Biochemist: The target is an ester cyclase from Sphingomonadaceae.

Target sequence: MSGAGSTDAIKAVAAIYYAEHAAPMEQSMRAIAEDVIYHNRPGAPTTLQLWKDRENRFRVAMSEITTTVHRQIAEGDLVTTHWTLEAVHSGRLMDYPASGRRIKMDSICIDRVVGGLVVEHWGVRNLLAVLRAIGAVPTFEPPRPDRTAA

Starting binder: SEEELTEEEAKERIRAVGVDVDDADELEALFNAQLVQFGNEALEVEKDPKKLLRLVKFIIDFNGLTPEPLAEIAEAARAS

This is the structural model for those sequences.
Amino acid sequence: MSGAGSTDAIKAVAAIYYAEHAAPMEQSMRAIAEDVIYHNRPGAPTTLQLWKDRENRFRVAMSEITTTVHRQIAEGDLVTTHWTLEAVHSGRLMDYPASGRRIKMDSICIDRVVGGLVVEHWGVRNLLAVLRAIGAVPTFEPPRPDRTAA
Amino acid sequence: SEEELTEEEAKERIRAVGVDVDDADELEALFNAQLVQFGNEALEVEKDPKKLLRLVKFIIDFNGLTPEPLAEIAEAARAS
Repeated sequence: MSGAGSTDAIKAVAAIYYAEHAAPMEQSMRAIAEDVIYHNRPGAPTTLQLWKDRENRFRVAMSEITTTVHRQIAEGDLVTTHWTLEAVHSGRLMDYPASGRRIKMDSICIDRVVGGLVVEHWGVRNLLAVLRAIGAVPTFEPPRPDRTAA
Repeated sequence: SEEELTEEEAKERIRAVGVDVDDADELEALFNAQLVQFGNEALEVEKDPKKLLRLVKFIIDFNGLTPEPLAEIAEAARAS
């Protein structure tokens, strides 16, 4: 392998989708293999078409999309990416009308990179942050700090 | 490709995995099992079957859950 599997090279390939997430799907998904295995949940993979359908449902509901790649860790042909998506909930998201509120969704994803393409993808997302932001569930109220200074 | 479900299609999916779409406790258990399966914590929500159905449907649509993964989640909800 002429360096296609190097740590830096596979990190760069995996990063495209996350770093360029605000771009149209044909750009941000350009390094994703047509025969990618997209995991819906552990042990139940789905296809690129299902990934695109899920992505589109989110994109039509959002505006002002920005993303941040916080870090990547690679070993072998696998890359783990910790990233955050921020957007404005400006359109209908499933059965929830636009709220006008900002969402912030942290995610950790794993990508298998072979031959310069993402061929397999896993992800865990902070769904509660989305549900709370759009008003579908109550906002979590963190414990009040135990402080003596003011 | 998987499309966003209608409300009636969501009810059919939920019934097919042995969950009563009018039972708030069963719907809440399924919703929380969905949350846990996707790496989130369970939470207490209003016991309203209509609101809970909408939440269960949201997770199905947001993640593109097909019937087999949903059935696995439903079994986990009953086992817990």

Structural biologist: Every structure and effect on binding here is a computed prediction, not a measurement.

Biochemist: What comes of changing binder leucine 43 to valine?

Structural biologist: This loop leucine rests against target Leu128 and Val137. The modelled interface improves, and the variant becomes the parent. Valine keeps only Leu128, while binder Phe31 reaches target Val137, so the smaller side chain may let its neighbours settle closer.

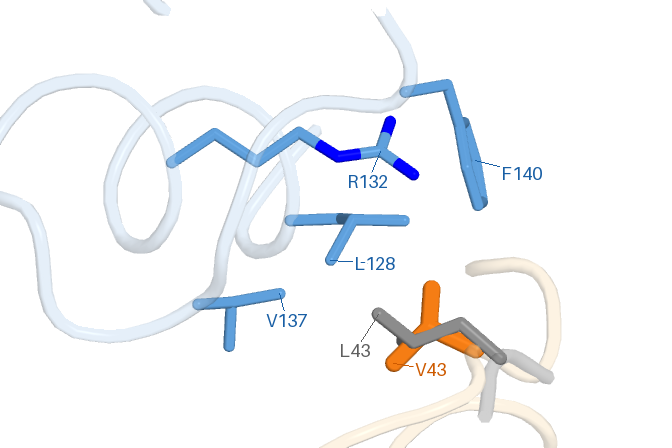
Leucine 43 to valine, with the old side chain gray, the new one orange, and target residues including Leu128 and Val137 blue. Here and below, any dashes link polar atoms that lie close in one sampled model; some don't hold up in repeat predictions, and the text doesn't count them.

Biochemist: And binder asparagine 63 to glutamate, in helix 3?

Structural biologist: The asparagine has a backbone hydrogen bond to target Asn40. The score is essentially unchanged, so the parent stays. Glutamate forms salt bridges with target Arg54 and Arg125, perhaps only repaying the cost of shedding water.

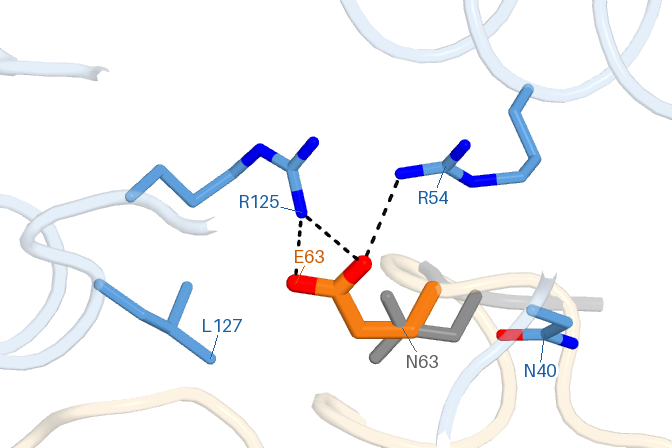
Asparagine 63 to glutamate, with target Asn40, Arg54 and Arg125.

Biochemist: What about aspartate 61 to tyrosine with leucine 65 to isoleucine?

Structural biologist: Binder Asp61 hydrogen-bonds through the backbone to target Arg57 and lies by Met94 and the like-charged Asp95; binder Leu65 grazes target Asn40 and Arg41. This variant is inferior by the score. Tyrosine contacts Arg57 and Met94 without that bond, and isoleucine has no stable partner. Either replacement could be responsible.

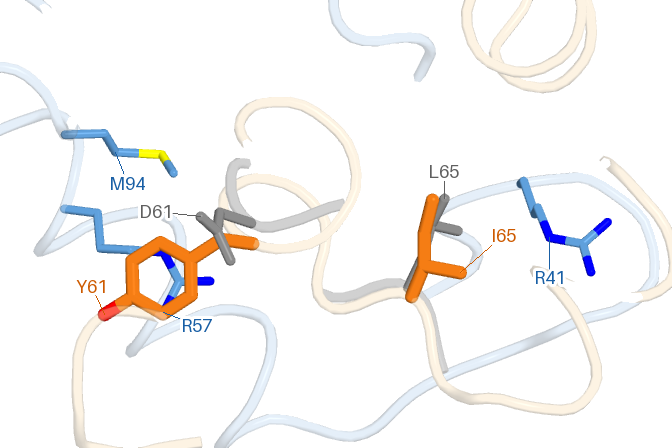
Aspartate 61 to tyrosine and leucine 65 to isoleucine, with target Arg41, Arg57 and Met94.

Biochemist: In the binder's helix 2, phenylalanine 31 to alanine?

Structural biologist: The ring lies on target Leu131 and Val137. The modelled interface deteriorates. Alanine makes no lasting contact, probably being too short to reach this hydrophobic patch.

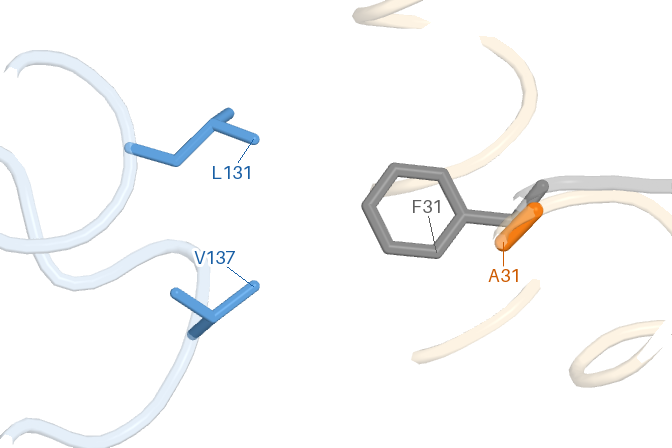
Phenylalanine 31 to alanine, with target Leu131 and Val137.

Biochemist: How does valine 45 to isoleucine fare?

Structural biologist: This binder loop residue touches target Val137. The variant scores level with the parent, which stays. Isoleucine loses steady contact, suggesting that this one contributes little.

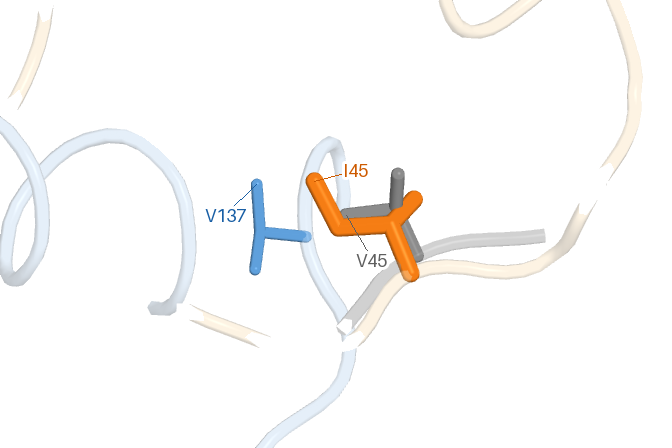
Valine 45 to isoleucine, beside target Val137.

Biochemist: And asparagine 63 to serine?

Structural biologist: The parent has that backbone bond to target Asn40. The score hardly moves, and asparagine stays. Serine makes backbone bonds to target Asn40 and Arg54, with no evident benefit.

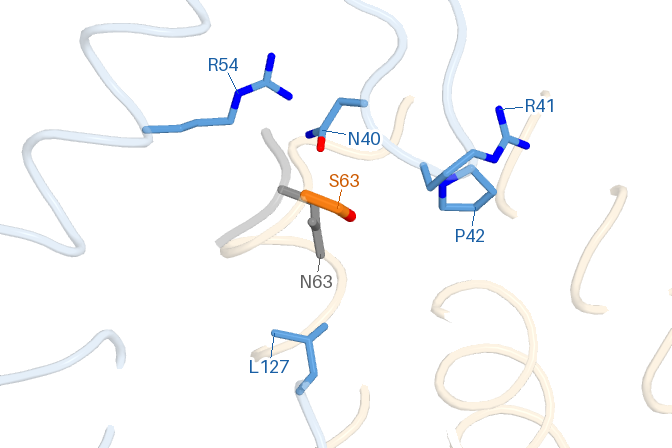
Asparagine 63 to serine, with target Asn40 and Arg54.

Biochemist: What of glutamine 37 to phenylalanine, in helix 2?

Structural biologist: Binder Gln37 hydrogen-bonds to target Arg41. The variant is neither superior nor inferior, so the parent holds. The ring lies against Arg41, plausibly trading the bond for comparable packing.

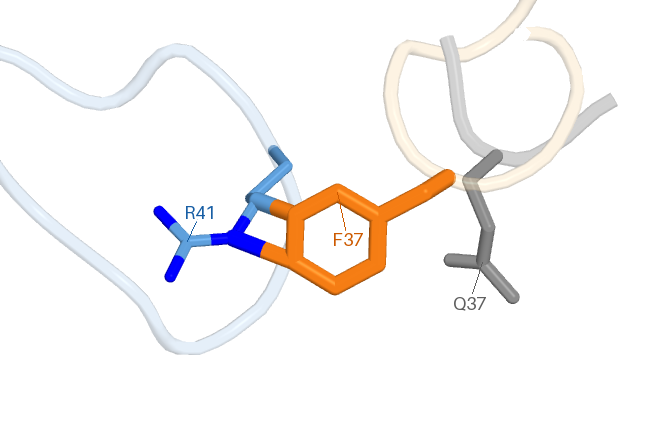
Glutamine 37 to phenylalanine, beside target Arg41.

Biochemist: Glutamate 2 to arginine, together with lysine 57 to histidine?

Structural biologist: Binder Glu2 touches target Leu50, with backbone bonds to Asp53 and Arg57; binder Lys57 forms a salt bridge with target Asp95. The modelled interface deteriorates sharply. Arginine preserves the glutamate's contacts, but histidine offers Asp95 only a hydrogen bond. The lost charge pair is a plausible cause, though not isolated.

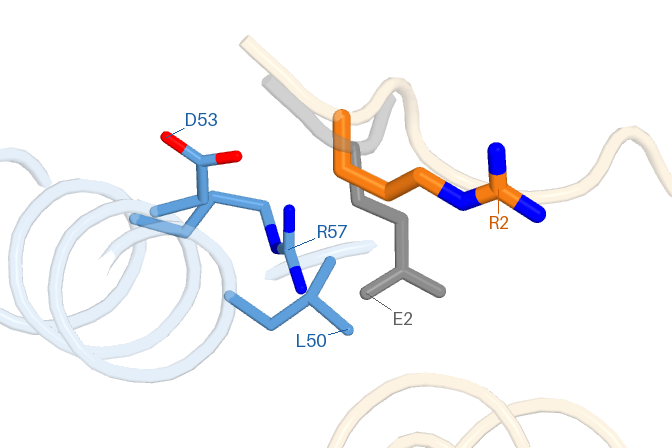
Glutamate 2 to arginine, with target Leu50, Asp53 and Arg57.

Biochemist: What does phenylalanine 31 to leucine do?

Structural biologist: It replaces the ring on target Leu131 and Val137. By the score, leucine is inferior. Like alanine, it holds no steady contact, so hydrophobicity without the ring's reach seems insufficient.

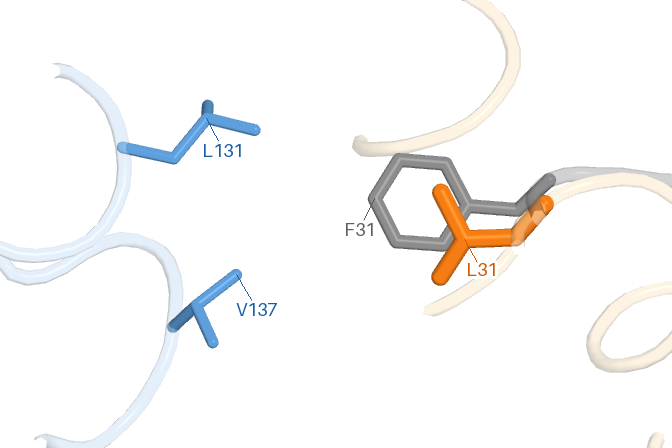
Phenylalanine 31 to leucine, with target Leu131 and Val137.

Biochemist: And glutamate 2 to tyrosine?

Structural biologist: In the binder's opening loop, Glu2 meets target Leu50, Asp53 and Arg57. The result is about even, leaving the parent in place. Tyrosine touches only Arg57, so the original contacts look dispensable.

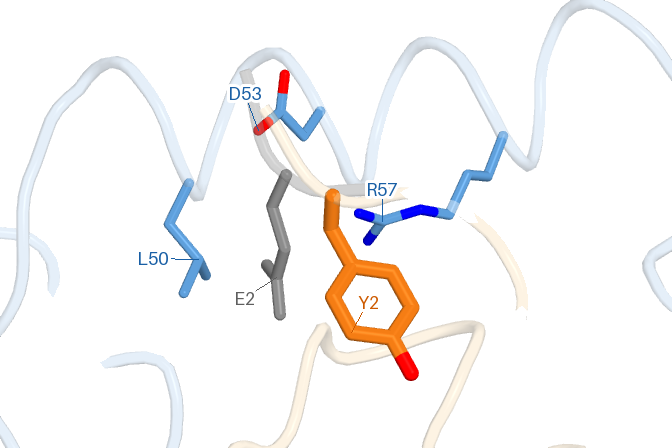
Glutamate 2 to tyrosine, with target Leu50, Asp53 and Arg57.

Biochemist: How about binder phenylalanine 58 to alanine, in helix 3?

Structural biologist: That ring nestles among target Leu93, Met94, Tyr96 and Leu131. The variant is far inferior by the score. It cannot be placed reliably on the target, which suggests the ring is a hydrophobic anchor.

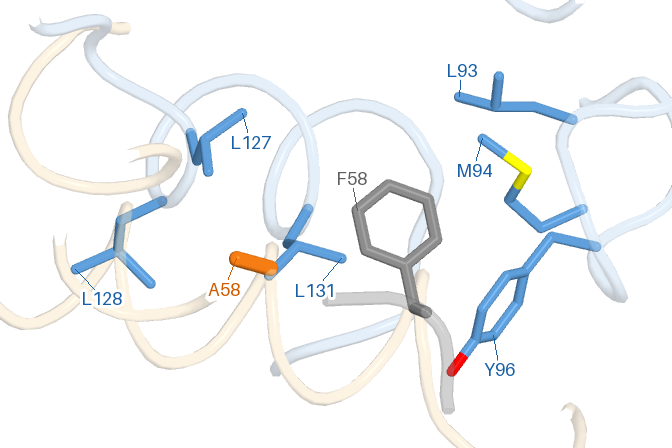
Phenylalanine 58 to alanine, overlaid on the parent's pose, with target Leu93, Met94, Tyr96 and Leu131.

Biochemist: In helix 4, proline 69 to glutamate?

Structural biologist: Binder Pro69 only brushes target Arg41 and Ala44. The modelled interface improves, making this the new parent. Glutamate forms a salt bridge with Arg41, probably turning a marginal contact into a useful one.

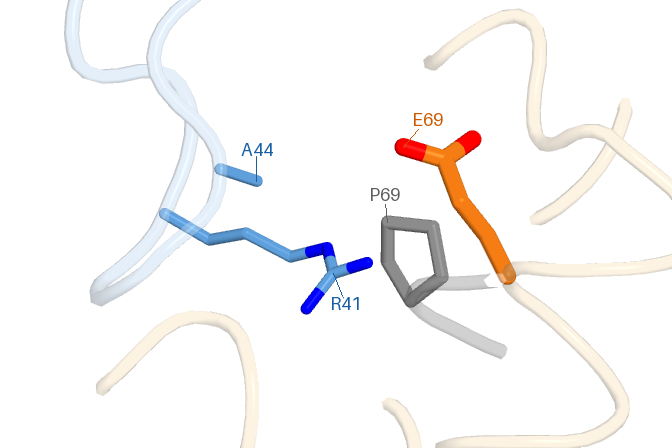
Proline 69 to glutamate, with target Arg41 and Ala44.

Biochemist: What about phenylalanine 62 to methionine with glutamate 72 to histidine?

Structural biologist: Binder Phe62 contacts target Arg54, Arg57, Phe58, Leu93, Met94 and Leu127; binder Glu72 pairs with target Arg41. The score is much the same, and neither replacement is kept. Methionine retains most of the packing, which may suffice, while histidine loses the salt bridge and skims target Pro42 and Gly43.

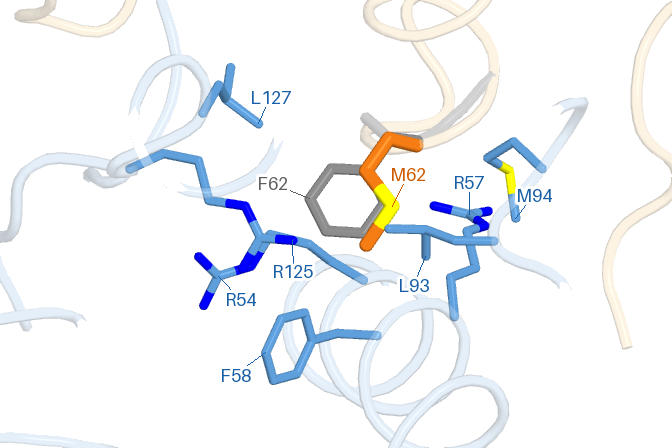
Phenylalanine 62 to methionine, with target Arg57, Phe58, Leu93 and Met94.

Biochemist: And glutamine 37 to tyrosine with asparagine 63 to glutamate?

Structural biologist: In this parent both make only glancing contacts, Gln37 with target Arg41 and Pro42, and Asn63 with target Asn40, Arg54, Arg57 and Leu127. The variant is superior by the score and becomes the parent. Tyrosine lies on Arg41 and Pro42 and hydrogen-bonds to the target's Gly43 backbone. Glutamate makes a salt bridge with Arg54 and a backbone bond to Arg41, and touches Leu127. Glutamate alone is neutral in an earlier parent, so the gain may come from tyrosine or the combination.

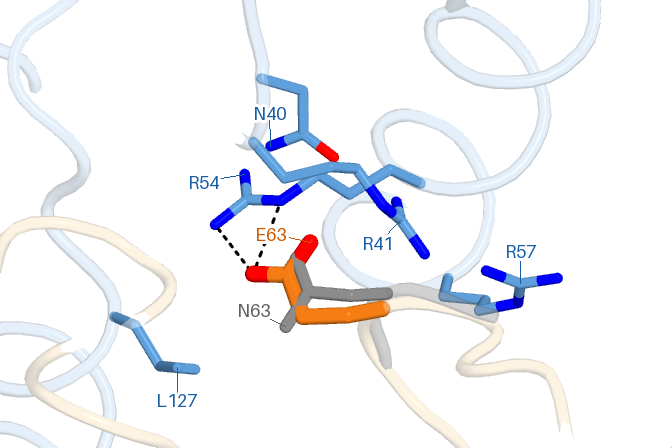
Asparagine 63 to glutamate, with target Arg41, Arg54 and Leu127.

Biochemist: What follows from binder asparagine 40 to tyrosine?

Structural biologist: This loop asparagine hydrogen-bonds to the backbone of target Leu127 and Leu128. The modelled interface deteriorates. Tyrosine touches both, plus target Asn126, but bonds only to Leu127; a compact amide probably fits that backbone better.

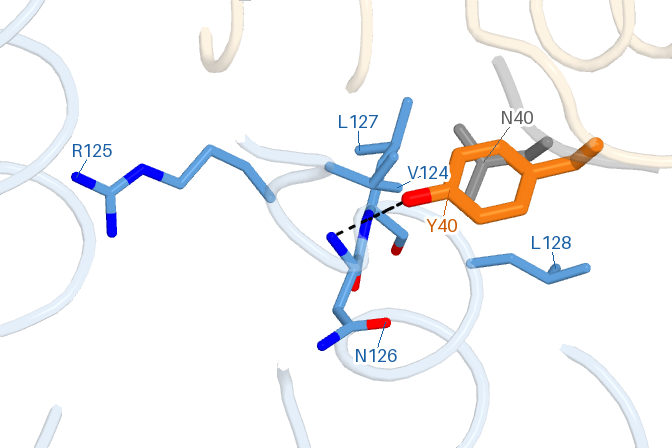
Asparagine 40 to tyrosine, with target Asn126, Leu127 and Leu128.

Biochemist: Tyrosine 37 to leucine, along with lysine 57 to tyrosine?

Structural biologist: Binder Tyr37 engages target Arg41, Pro42 and Gly43, and binder Lys57 pairs with target Asp95. By the score, this is greatly inferior. Leucine keeps only Arg41, and the new tyrosine scarcely reaches target Met94 and Asp95. The missing salt bridge is again a suspect, but both replacements may contribute.

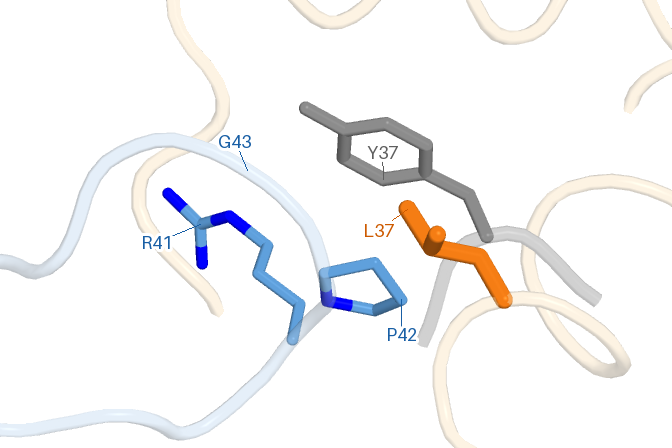
Tyrosine 37 to leucine, with target Arg41, Pro42 and Gly43.

Biochemist: How does valine 45 to methionine compare?

Structural biologist: The valine sits against target Val137. Little changes in the score, so the parent remains. Methionine extends to target Pro138 too, apparently without benefit.

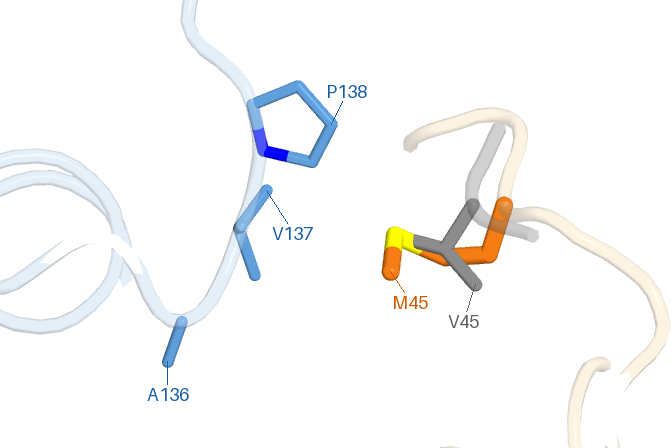
Valine 45 to methionine, with target Val137 and Pro138.

Biochemist: And isoleucine 59 to serine, in helix 3?

Structural biologist: Binder Ile59 leans on target Leu127. The variant roughly ties with the parent and is not kept. Serine hardly reaches Leu127, and binder Tyr37 loses its bond to target Gly43, so neither contact seems essential.

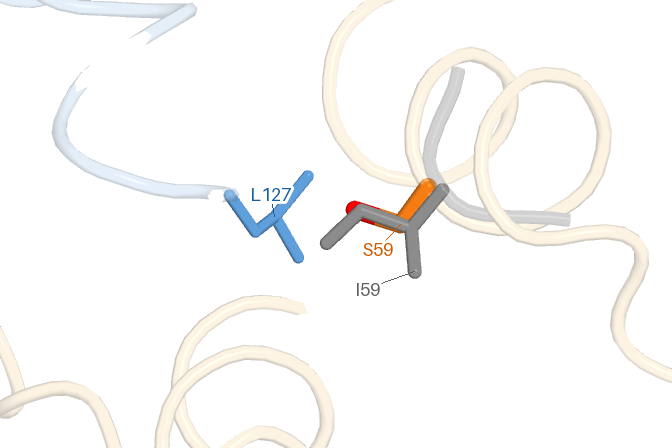
Isoleucine 59 to serine, beside target Leu127.

Biochemist: What about phenylalanine 58 to aspartate with glycine 64 to glutamine?

Structural biologist: Binder Phe58 sits among target Leu93, Met94, Tyr96 and Leu131; binder Gly64 has a backbone bond to target Arg41. The modelled interface deteriorates. Aspartate keeps only Met94 and approaches the target's negative Asp95, while glutamine trades the bond for contact with target Arg57. Lost packing and repulsion are likely causes, though the contacts don't explain why the drop is milder than with alanine.

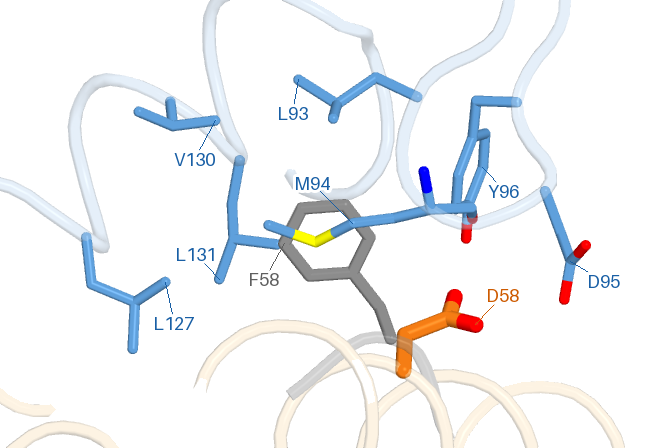
Phenylalanine 58 to aspartate, with target Leu93, Met94, Asp95 and Tyr96.

Biochemist: Which design is best overall?

Structural biologist: The one combining leucine 43 to valine, proline 69 to glutamate, glutamine 37 to tyrosine and asparagine 63 to glutamate. It is far superior to the start by the score, with a confidently predicted interface.

Final binder: SEEELTEEEAKERIRAVGVDVDDADELEALFNAQLVYFGNEAVEVEKDPKKLLRLVKFIIDFEGLTPEELAEIAEAARAS

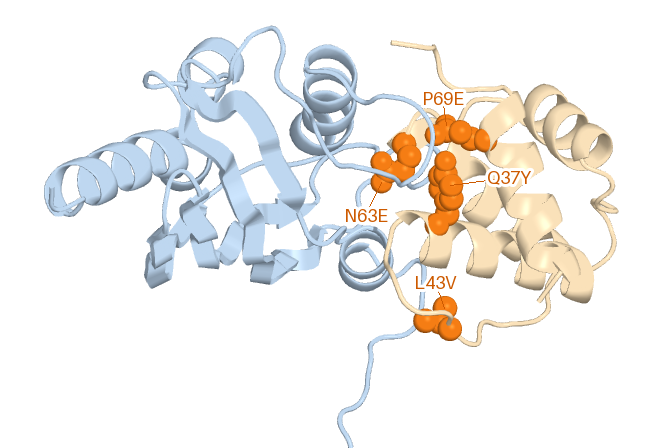
The final complex, with the target pale blue, the binder pale orange and side chains that differ from the start as orange spheres.

Biochemist: So what does this target want from a binder?

Structural biologist: The predictions favor aromatic rings at binder positions 58 and 31, covering the target's hydrophobic surface around Leu93, Met94, Tyr96, Leu131 and Val137. In the binder's loop, they favor a compact Asn40 against the backbone of target Leu127 and Leu128, and valine over leucine at 43.

Around that core they favor complementary charges: binder Glu69 for target Arg41, and probably binder Lys57 for target Asp95. Binder Tyr37 and Glu63 are favored as a pair, facing target Arg41, Pro42 and Arg54. Binder positions 45 and 59 appear tolerant, and methionine seems acceptable at 62. The predictions argue against shrinking the anchoring rings, adding bulk at 40 and, less certainly, removing positive charge or adding negative charge beside target Asp95.